# Editing a minibinder against a HEAT repeat protein

The starting design is a helical minibinder of 92 residues, set against a HEAT repeat domain-containing protein from Eubacteriales. All structures and binding changes described here are computed predictions, not experimental observations.

Target sequence: MSDVMLKAEKLVEKKKWEKLKNKFLYGSDETRLALAAACGASDTDEACNILISLLHDENAQVQLTAVKSLGKIGDDHATAQLQWLLSQTSEDKKELIAAIHDAIKHVKNKQ

Starting design: MDEVKEKLLKDEKLREAYEVFMKRGAKGFRDVIINFNGDYKEEIEKLSKKIKELEELKKNTKNEEEREAIKSAISSLKFIKMLYEDAMKAKQ

This is the structural model for those sequences.
């Protein structure tokens, strides 16, 4: 477990959302990846909102991780965002497409 | 969904901001706006007014598909507003 990942997990648990934005959301690929993963362990509106902002990340692994985490903690609003992302995703991105389908299924099964 | 969002975002600057966010994510959008030569407070005020309008429209909309589109637009605008607020703080 990297130091970055451990810091992200602790800040999410403590609900330090401003620090998470300033140091992780607007940071490197590594910090954004850690943020995407850590938010998947938090059942809060703030974590969902951060994950939605990461769905369109330029980095494919950040994007994929945000999709997976949103599937864990999302609600009906998350389903709409995932469906829109799916409509914008090129057919050759098979791993992302599969992850989006899985995330939507997981969100709907929680309902 | 895209068509509904387009109708809801008729203001050209808000629509352009929305498109950048949807193509580049939060960090990419921040990289674009951190040095733009414009009035952050004016953009934040526009976003606040549009969010209020959409929240009221949501209350009065019974169609589930339309409500979901409105919810999605509100969420996106709130993130764009946050990005402008954060950029404004960083320049102070």
């Amino acid at each position: 477990m990297s130091d970055v990942m451990l810091k992200a997990e602790k800040l999410v648990e403590k609900k330090k959302w401003e620090k998470l934005k300033n140091k992780f959301l607007y940071g490197s690929d590594e910090t954004r990846l850690a943020l995407a993963a850590a938010c998947g362990a938090s059942d809060t509106d703030e974590a969902c909102n951060i994950l939605i902002s990461l769905l369109h990340d330029e980095n494919a692994q950040v994007q994929l991780t945000a999709v997976k985490s949103l599937g864990k903690i999302g609600d009906d609003h998350a389903t709409a965002q995932l469906q829109w992302l799916l409509s914008q995703t090129s057919e050759d991105k098979k791993e992302l497409i599969a992850a989006i389908h899985d995330a939507i299924k997981h969100v709907k099964n929680k309902q | 969904m895209d068509e509904v969002k387009e109708k809801l975002l008729k203001d050209e600057k808000l629509r352009e901001a929305y498109e950048v966010f949807m193509k580049r994510g939060a960090k990419g959008f921040r990289d674009v706006i951190i040095n733009f030569n414009g009035d952050y407070k004016e953009e934040i005020e526009k976003l606040s007014k549009k969010i209020k309008e959409l929240e009221e429209l949501k209350k009065n909309t019974k169609n589930e598909e339309e409500r979901e589109a409105i919810k999605s637009a509100i969420s996106s605008l709130k993130f764009i507003k946050m990005l402008y607020e954060d950029a404004m703080k960083a320049k102070q």

The binder's fifth helix runs across the target, placing Lys71 at target His77, Phe79 against target Ile52 and Ser53, and Asp86 at target Lys21 and Tyr26. Alongside it, the second and third helices and their connecting loop meet target Leu25, Tyr26, His56 and Glu58. The first helix reaches target Trp84.

Each candidate edits the binder and is compared with the current lead, meaning the best design so far.

## Candidate 1

What does Gly25→Arg do in the loop between the second and third helices?

Prediction: Predicted affinity falls sharply. Gly25 makes a backbone-to-backbone hydrogen bond with target His56, whereas the arginine variant cannot be placed reliably. Such a close approach may need glycine's small size and backbone freedom. The starting design remains the current lead.

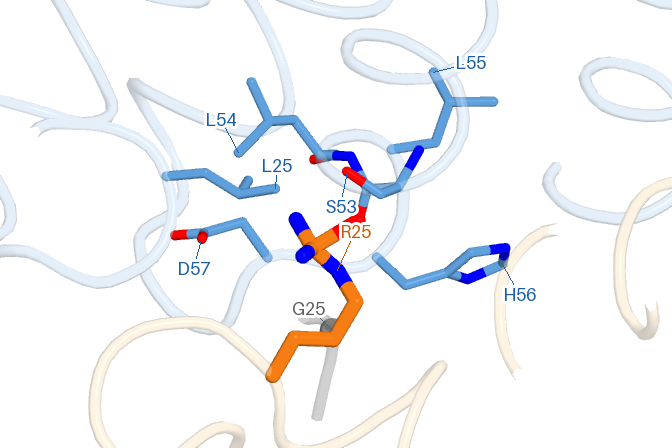
Gly25→Arg near target Ser53, His56 and Asp57, with the old side chain gray, the new one orange and target residues blue. The close-ups each come from a single predicted structure, whose polar contacts are dashed; the text follows the consensus of the predictions, so the two can differ.

## Candidate 2

How does Lys5→Arg + Lys27→Glu, in the first and third helices, compare?

Prediction: It scores below the current lead. Lys5 only grazes target Trp84, while Lys27 rests against target Gly27 and Arg32. Reversing a charge beside that arginine looks attractive, but the variant has no dependable docking arrangement, so contacts cannot explain the decline.

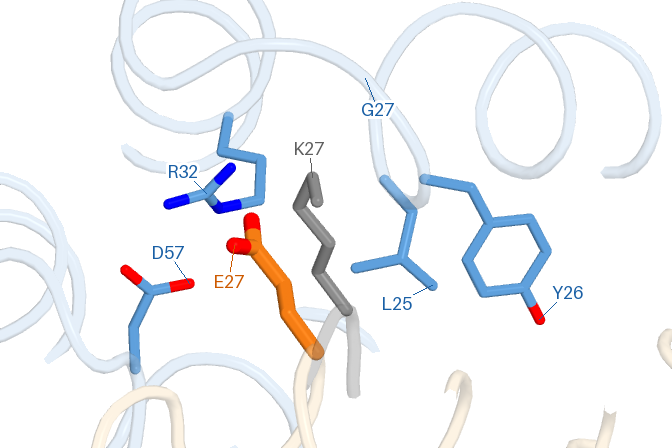
Lys27→Glu near target Gly27 and Arg32, with the variant laid onto the earlier design's pose.

## Candidate 3

What follows from Phe79→Val, midway along the fifth helix?

Prediction: This edit is predicted to improve binding greatly. Phenylalanine touches target Asn49, Ile50, Ile52 and Ser53, and valine retains all but Ile50. Elsewhere, binder Phe21 gains contact with target His56, Ala26 meets target Ser53, and Lys71 forms a salt bridge with target Asp76, although Met22 loses its backbone hydrogen bond to target His56.

A compact hydrophobic side chain probably lets the surrounding surfaces settle together more comfortably. Val79 is carried forward.

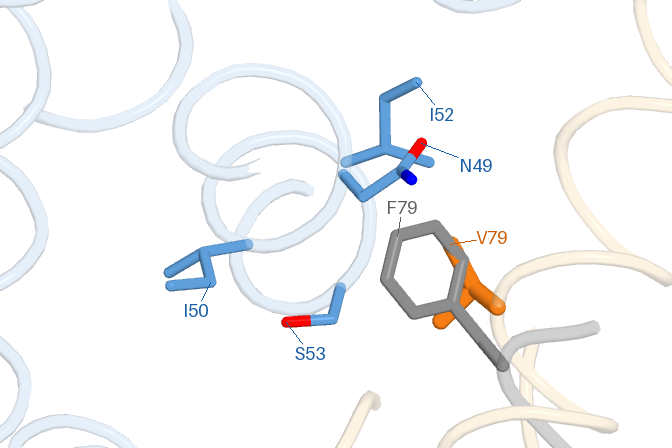
Phe79→Val beside target Asn49, Ile50, Ile52 and Ser53.

## Candidate 4

What happens with Met22→Asp + Gly28→Phe, on either side of the loop?

Prediction: The pair is predicted to bind far worse. Met22 lies against target His56 and Trp84, and aspartate trades that packing for hydrogen bonds. Phe28 finds no lasting partner, while binder Ala26 loses its contact with target Leu25 and its backbone bond to target Ser53. The new bonds may not repay the cost of stripping water from a charge, though either edit could be responsible.

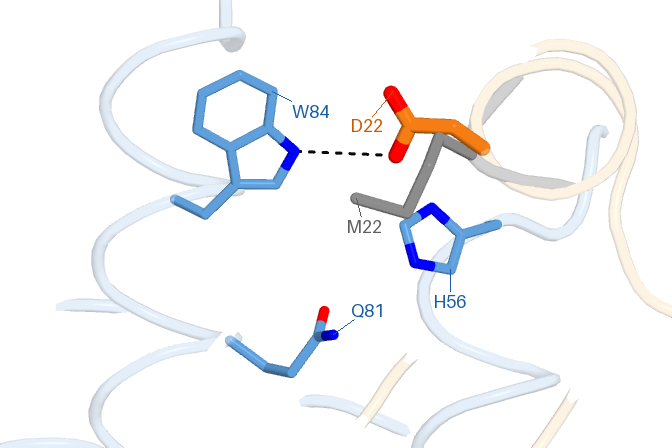
Met22→Asp near target His56, Gln81 and Trp84.

## Candidate 5

Where does Phe21→Tyr + Ala26→Trp + Lys27→Ala + Ser75→Leu land?

Prediction: It scores far below the current lead. Before the edits, Phe21 meets target Ile52, Ser53 and His56, Ala26 nestles against target Leu25 and Ser53, Lys27 touches target Tyr26 and Arg32, and Ser75 hydrogen-bonds to target Gln81. Afterwards, the binder's placement is uncertain. Crowding by Trp26 is plausible, but its effect is not isolated.

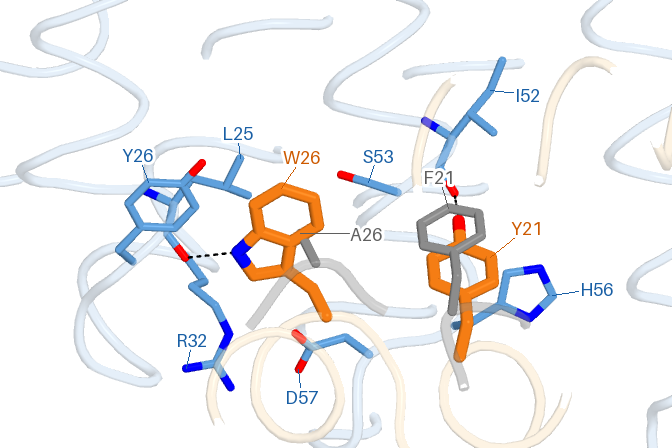
Ala26→Trp + Phe21→Tyr near target Leu25, Ile52, Ser53 and His56.

## Candidate 6

How does the fifth-helix edit Lys71→Asn affect binding?

Prediction: Predicted affinity falls. Lysine lies along target Asp76 and His77, forming a salt bridge with the aspartate. The shorter, neutral asparagine still touches target His77 and makes a backbone hydrogen bond to it, but lets go of the aspartate. Losing that contact with little in return is a likely cause.

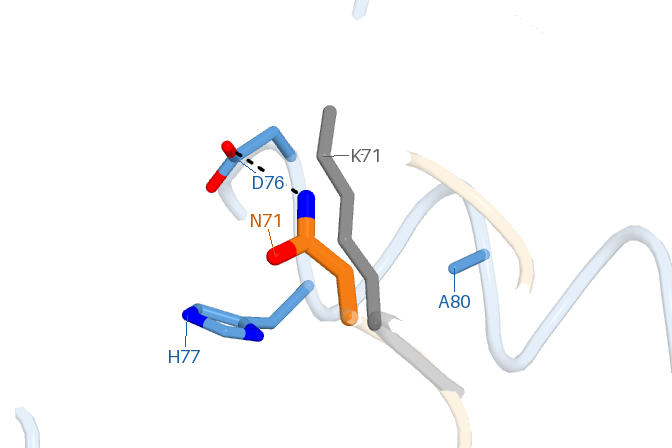
Lys71→Asn beside target Asp76, His77 and Ala80.

## Candidate 7

What is the effect of Arg30→Leu + Ser72→Ala, in the third and fifth helices?

Prediction: Together they are predicted to impair binding severely. Yet binder position 30 still touches target Tyr26, and position 72 keeps both its contact with target Ala80 and its backbone hydrogen bond to target Gln81. Both edits remove polar groups, but the contacts leave the drop unexplained.

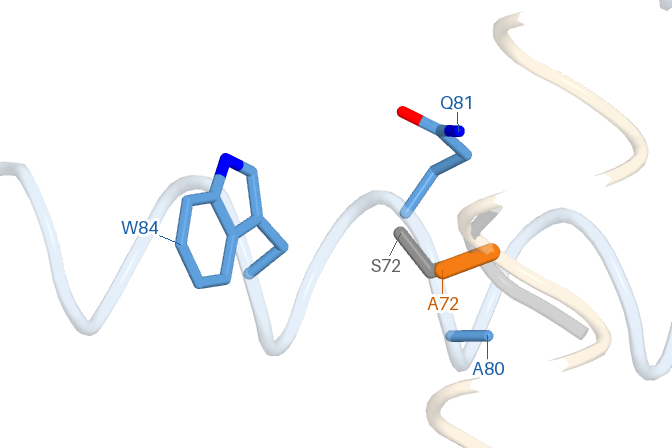
Ser72→Ala near target Ala80, Gln81 and Trp84.

## Candidate 8

How do the adjacent second-helix edits Phe21→Trp + Met22→Val fare?

Prediction: Predicted affinity rises. Tryptophan preserves phenylalanine's packing against target Ile52, Ser53 and His56 and adds a hydrogen bond to the backbone of that serine. Val22 stays against target His56 but gives up methionine's contact with target Trp84. Farther away, binder Lys58 and Ile74 engage target His77.

Tryptophan's ring NH offers a donor that phenylalanine lacks, which may suit this partly polar patch, although the gain belongs to the pair. Both edits join Val79 in the current lead.

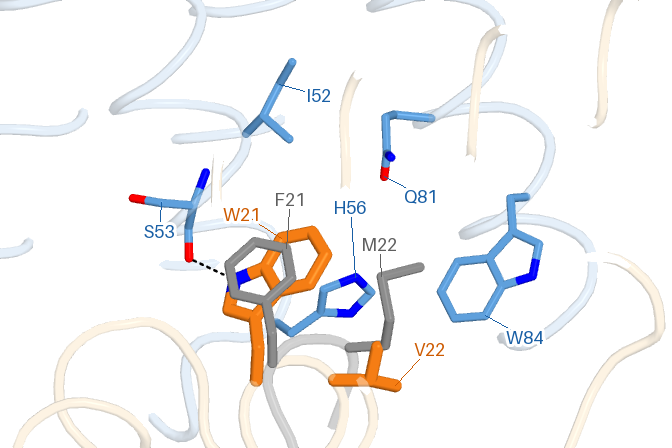
Phe21→Trp + Met22→Val beside target Ile52, Ser53, His56 and Trp84.

## Candidate 9

What does Lys27→Gln do near the start of the third helix?

Prediction: The candidate is predicted to bind worse. Lysine rests against target Tyr26, Gly27 and Arg32. Glutamine keeps the tyrosine and arginine contacts and replaces packing against the glycine with a hydrogen bond to its backbone. Lysine's longer chain or its charge may matter here, despite the positive arginine nearby.

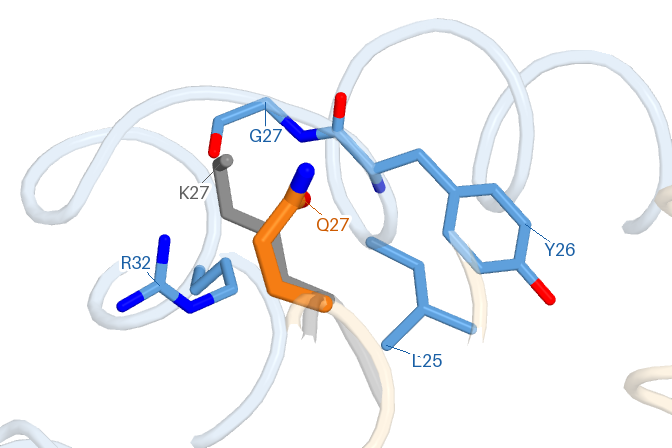
Lys27→Gln near target Tyr26, Gly27 and Arg32.

## Candidate 10

How does Asp2→Asn + Val79→Leu + Leu83→Ile + Lys89→Gln compare?

Prediction: It scores far below the current lead. Binder position 2 remains marginal, and Leu79 touches target Ile52 and Ser53 just as valine does. However, Ile83 only brushes target Tyr26, where leucine sits against the ring, and Gln89 loses lysine's salt bridge to target Glu18. Binder Trp21 also loses target Ile52 and its hydrogen bond to target Ser53. Conservative edits can apparently add up to loosen several patches.

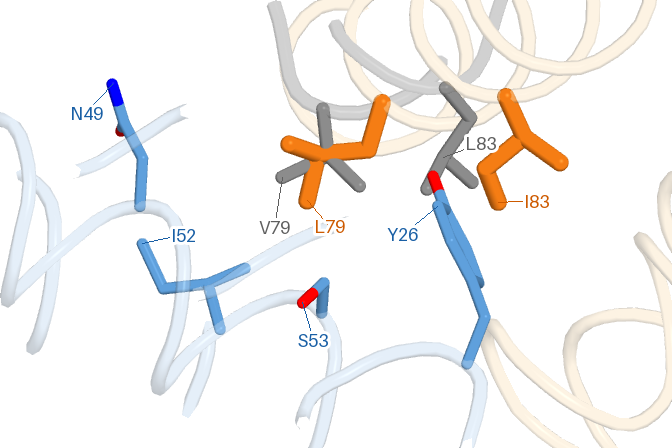
Val79→Leu + Leu83→Ile near target Tyr26, Asn49, Ile52 and Ser53.

## Candidate 11

What follows from Trp21→Phe + Arg30→Tyr?

Prediction: Predicted affinity falls steeply. Phe21 still meets target Ser53 and His56 but lacks tryptophan's hydrogen bond and its contact with target Ile52. Tyr30 touches target Tyr26 as arginine does, while binder Lys58, Lys71 and Ile74 lose interactions with target His77. The result fits a useful role for Trp21, but Arg30 is also replaced in candidate 7, so its removal may contribute.

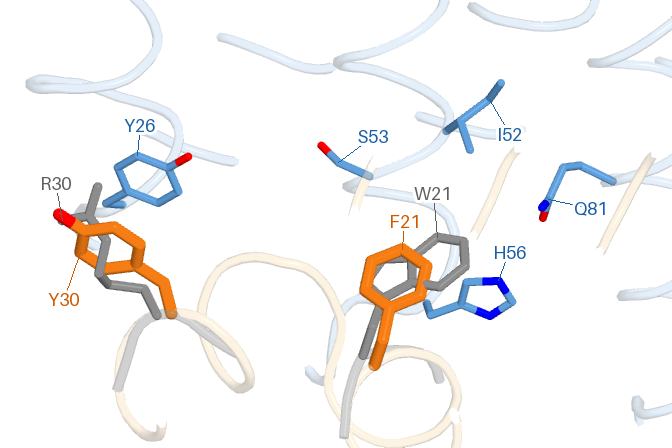
Trp21→Phe + Arg30→Tyr near target Tyr26, Ile52, Ser53 and His56.

## Candidate 12

What happens with Lys23→Gln in the second helix?

Prediction: Predicted affinity is essentially unchanged. Lysine merely skims target His56 and Glu58, and glutamine skims only the latter. This side chain probably contributes little to the interface. The current lead keeps Lys23.

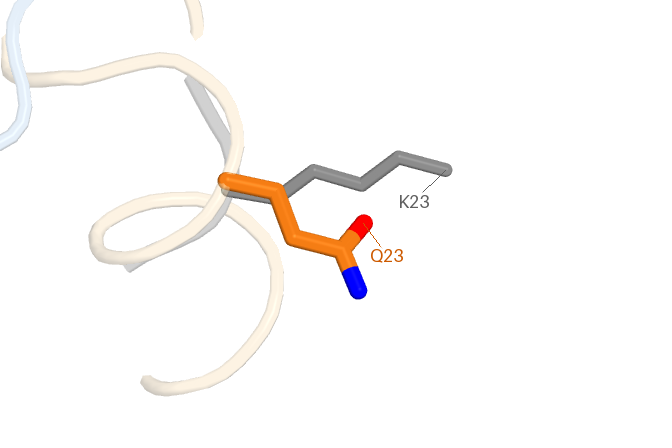
Lys23→Gln, with no target residue close enough to be drawn.

## Candidate 13

Where does Glu68→Ile + Lys71→Glu, early in the fifth helix, land?

Prediction: It scores about level with the current lead. Ile68 settles against target Ala80, which glutamate hardly reaches. Glu71 hydrogen-bonds to target His77 but forfeits the salt bridge to target Asp76. New hydrophobic contact may offset the lost charge pair, though neither edit is tested alone. Neither is kept.

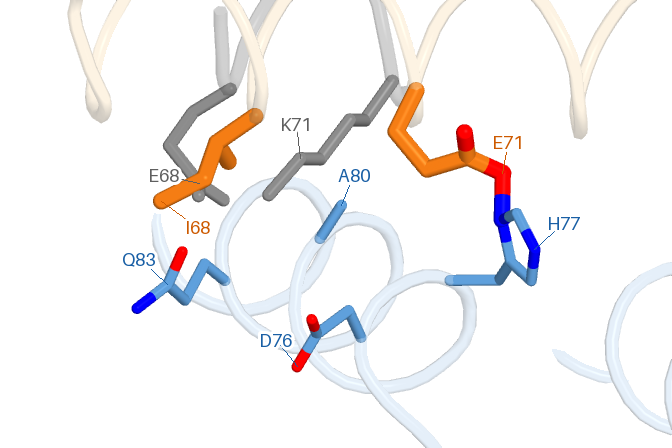
Lys71→Glu + Glu68→Ile beside target Asp76, His77, Ala80 and Gln83.

## Candidate 14

What is the effect of Leu83→Val + Asp86→Ile, late in the fifth helix?

Prediction: The pair is predicted to impair binding greatly. Leu83 and Asp86 both lie against target Tyr26, and the aspartate also hydrogen-bonds to it and forms a salt bridge with target Lys21. No trustworthy complex emerges for the variant. Valine has less reach and isoleucine cannot supply those polar bonds, so the edits may dismantle an anchor.

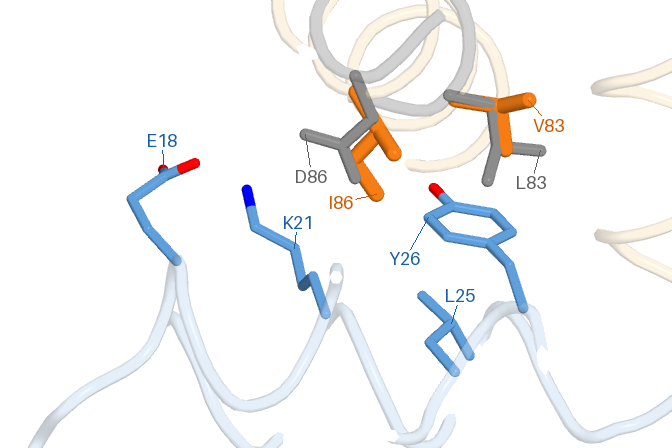
Asp86→Ile + Leu83→Val near target Glu18, Lys21 and Tyr26, with the variant laid onto the earlier design's pose.

## Candidate 15

How does Lys27→Glu + Ile74→Val + Ser75→Leu + Asp86→Glu fare?

Prediction: It is predicted to bind much worse. In the current lead, Lys27 meets target Tyr26, Gly27 and Arg32, Ile74 touches target His77, Ser75 bonds to target Gln81, and Asp86 holds target Lys21 and Tyr26. The variant's position is too uncertain to assign new contacts. Glu27 and Leu75 each appear in earlier losing combinations, which casts suspicion on them without proving either responsible.

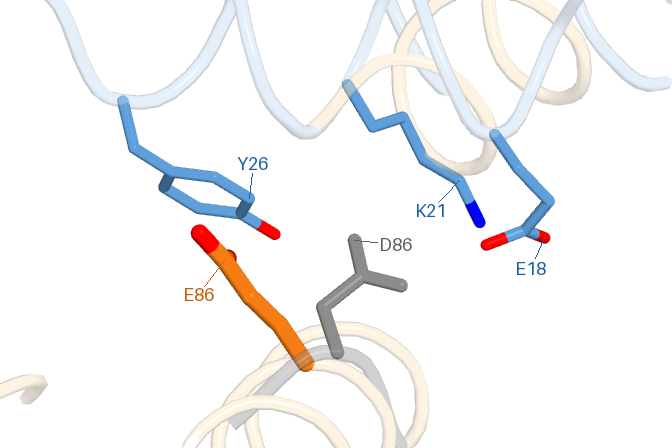
Asp86→Glu near target Glu18, Lys21 and Tyr26, with the variant superimposed on the earlier design's pose.

## Candidate 16

What happens with Val20→Leu + Glu68→Leu + Lys71→Asn + Ser72→Phe?

Prediction: It scores above the current lead. Leu68 lies against target Thr79, Ala80 and Gln83, where glutamate makes little contact. Phe72 keeps serine's backbone hydrogen bond and extends its packing from target Ala80 to target Gln81 and Trp84. Asn71 hydrogen-bonds to target Asp76, and binder Lys58 takes over the salt bridge. Position 20 has no steady contact before or after.

Since Lys71→Asn alone lowers predicted affinity in candidate 6, the added nonpolar coverage is a plausible source of the gain, though no edit can be credited individually. All four are kept.

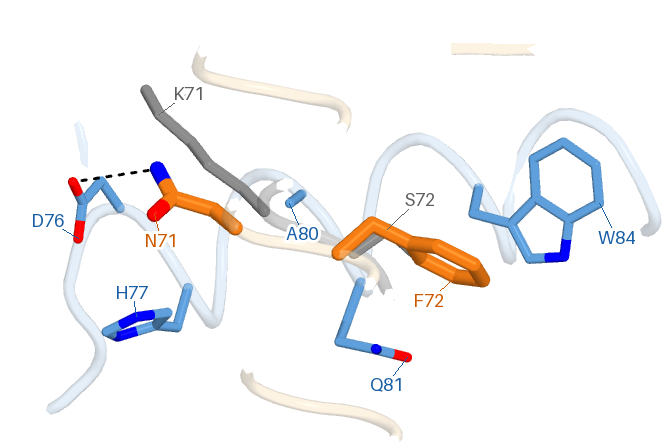
Lys71→Asn + Ser72→Phe beside target Asp76, His77, Ala80, Gln81 and Trp84.

## The resulting design

Candidate 16 is the best overall, with a confidently modelled interface and far better predicted binding than the start. It carries Val20→Leu + Phe21→Trp + Met22→Val + Glu68→Leu + Lys71→Asn + Ser72→Phe + Phe79→Val.

Final sequence: MDEVKEKLLKDEKLREAYELWVKRGAKGFRDVIINFNGDYKEEIEKLSKKIKELEELKKNTKNEEERLAINFAISSLKVIKMLYEDAMKAKQ

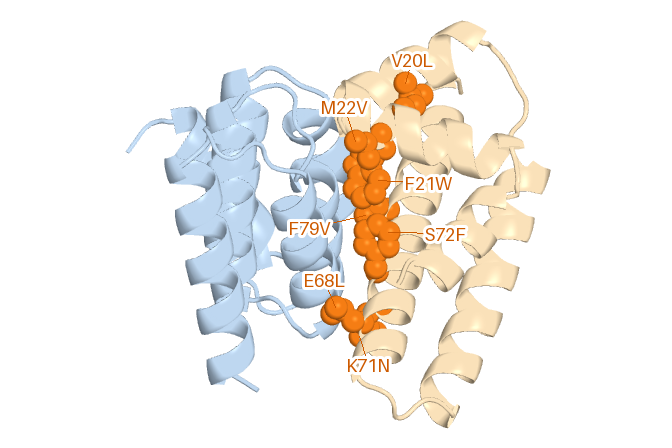
The whole final complex, with the target pale blue, the binder pale orange and side chains that differ from the start as orange spheres.

## What this target wants from a binder

Around target Ile52, Ser53 and His56, the predictions favor compact valine at binder position 79, the only gain traced to a single edit. They also favor glycine at 25 and a hydrogen-bonding tryptophan at 21 paired with valine at 22. Along the target helix from Thr79 to Trp84, they favor a combination with larger hydrophobic side chains, leucine at 68 and phenylalanine at 72. Target Asp76 has a lysine partner in each improved design, from binder position 71 or 58.

Around target Tyr26, the favored designs retain binder Lys27, Arg30 and Leu83, with Asp86 and Lys89 pairing with target Lys21 and Glu18. Apart from Lys27, that evidence comes from combined edits.

The predictions argue against bulk at binder positions 25 and 79 and against replacing Lys27. More tentatively, they disfavor a charge at 22, large side chains at 26, 28 or 75, and even conservative edits at 83 and 86.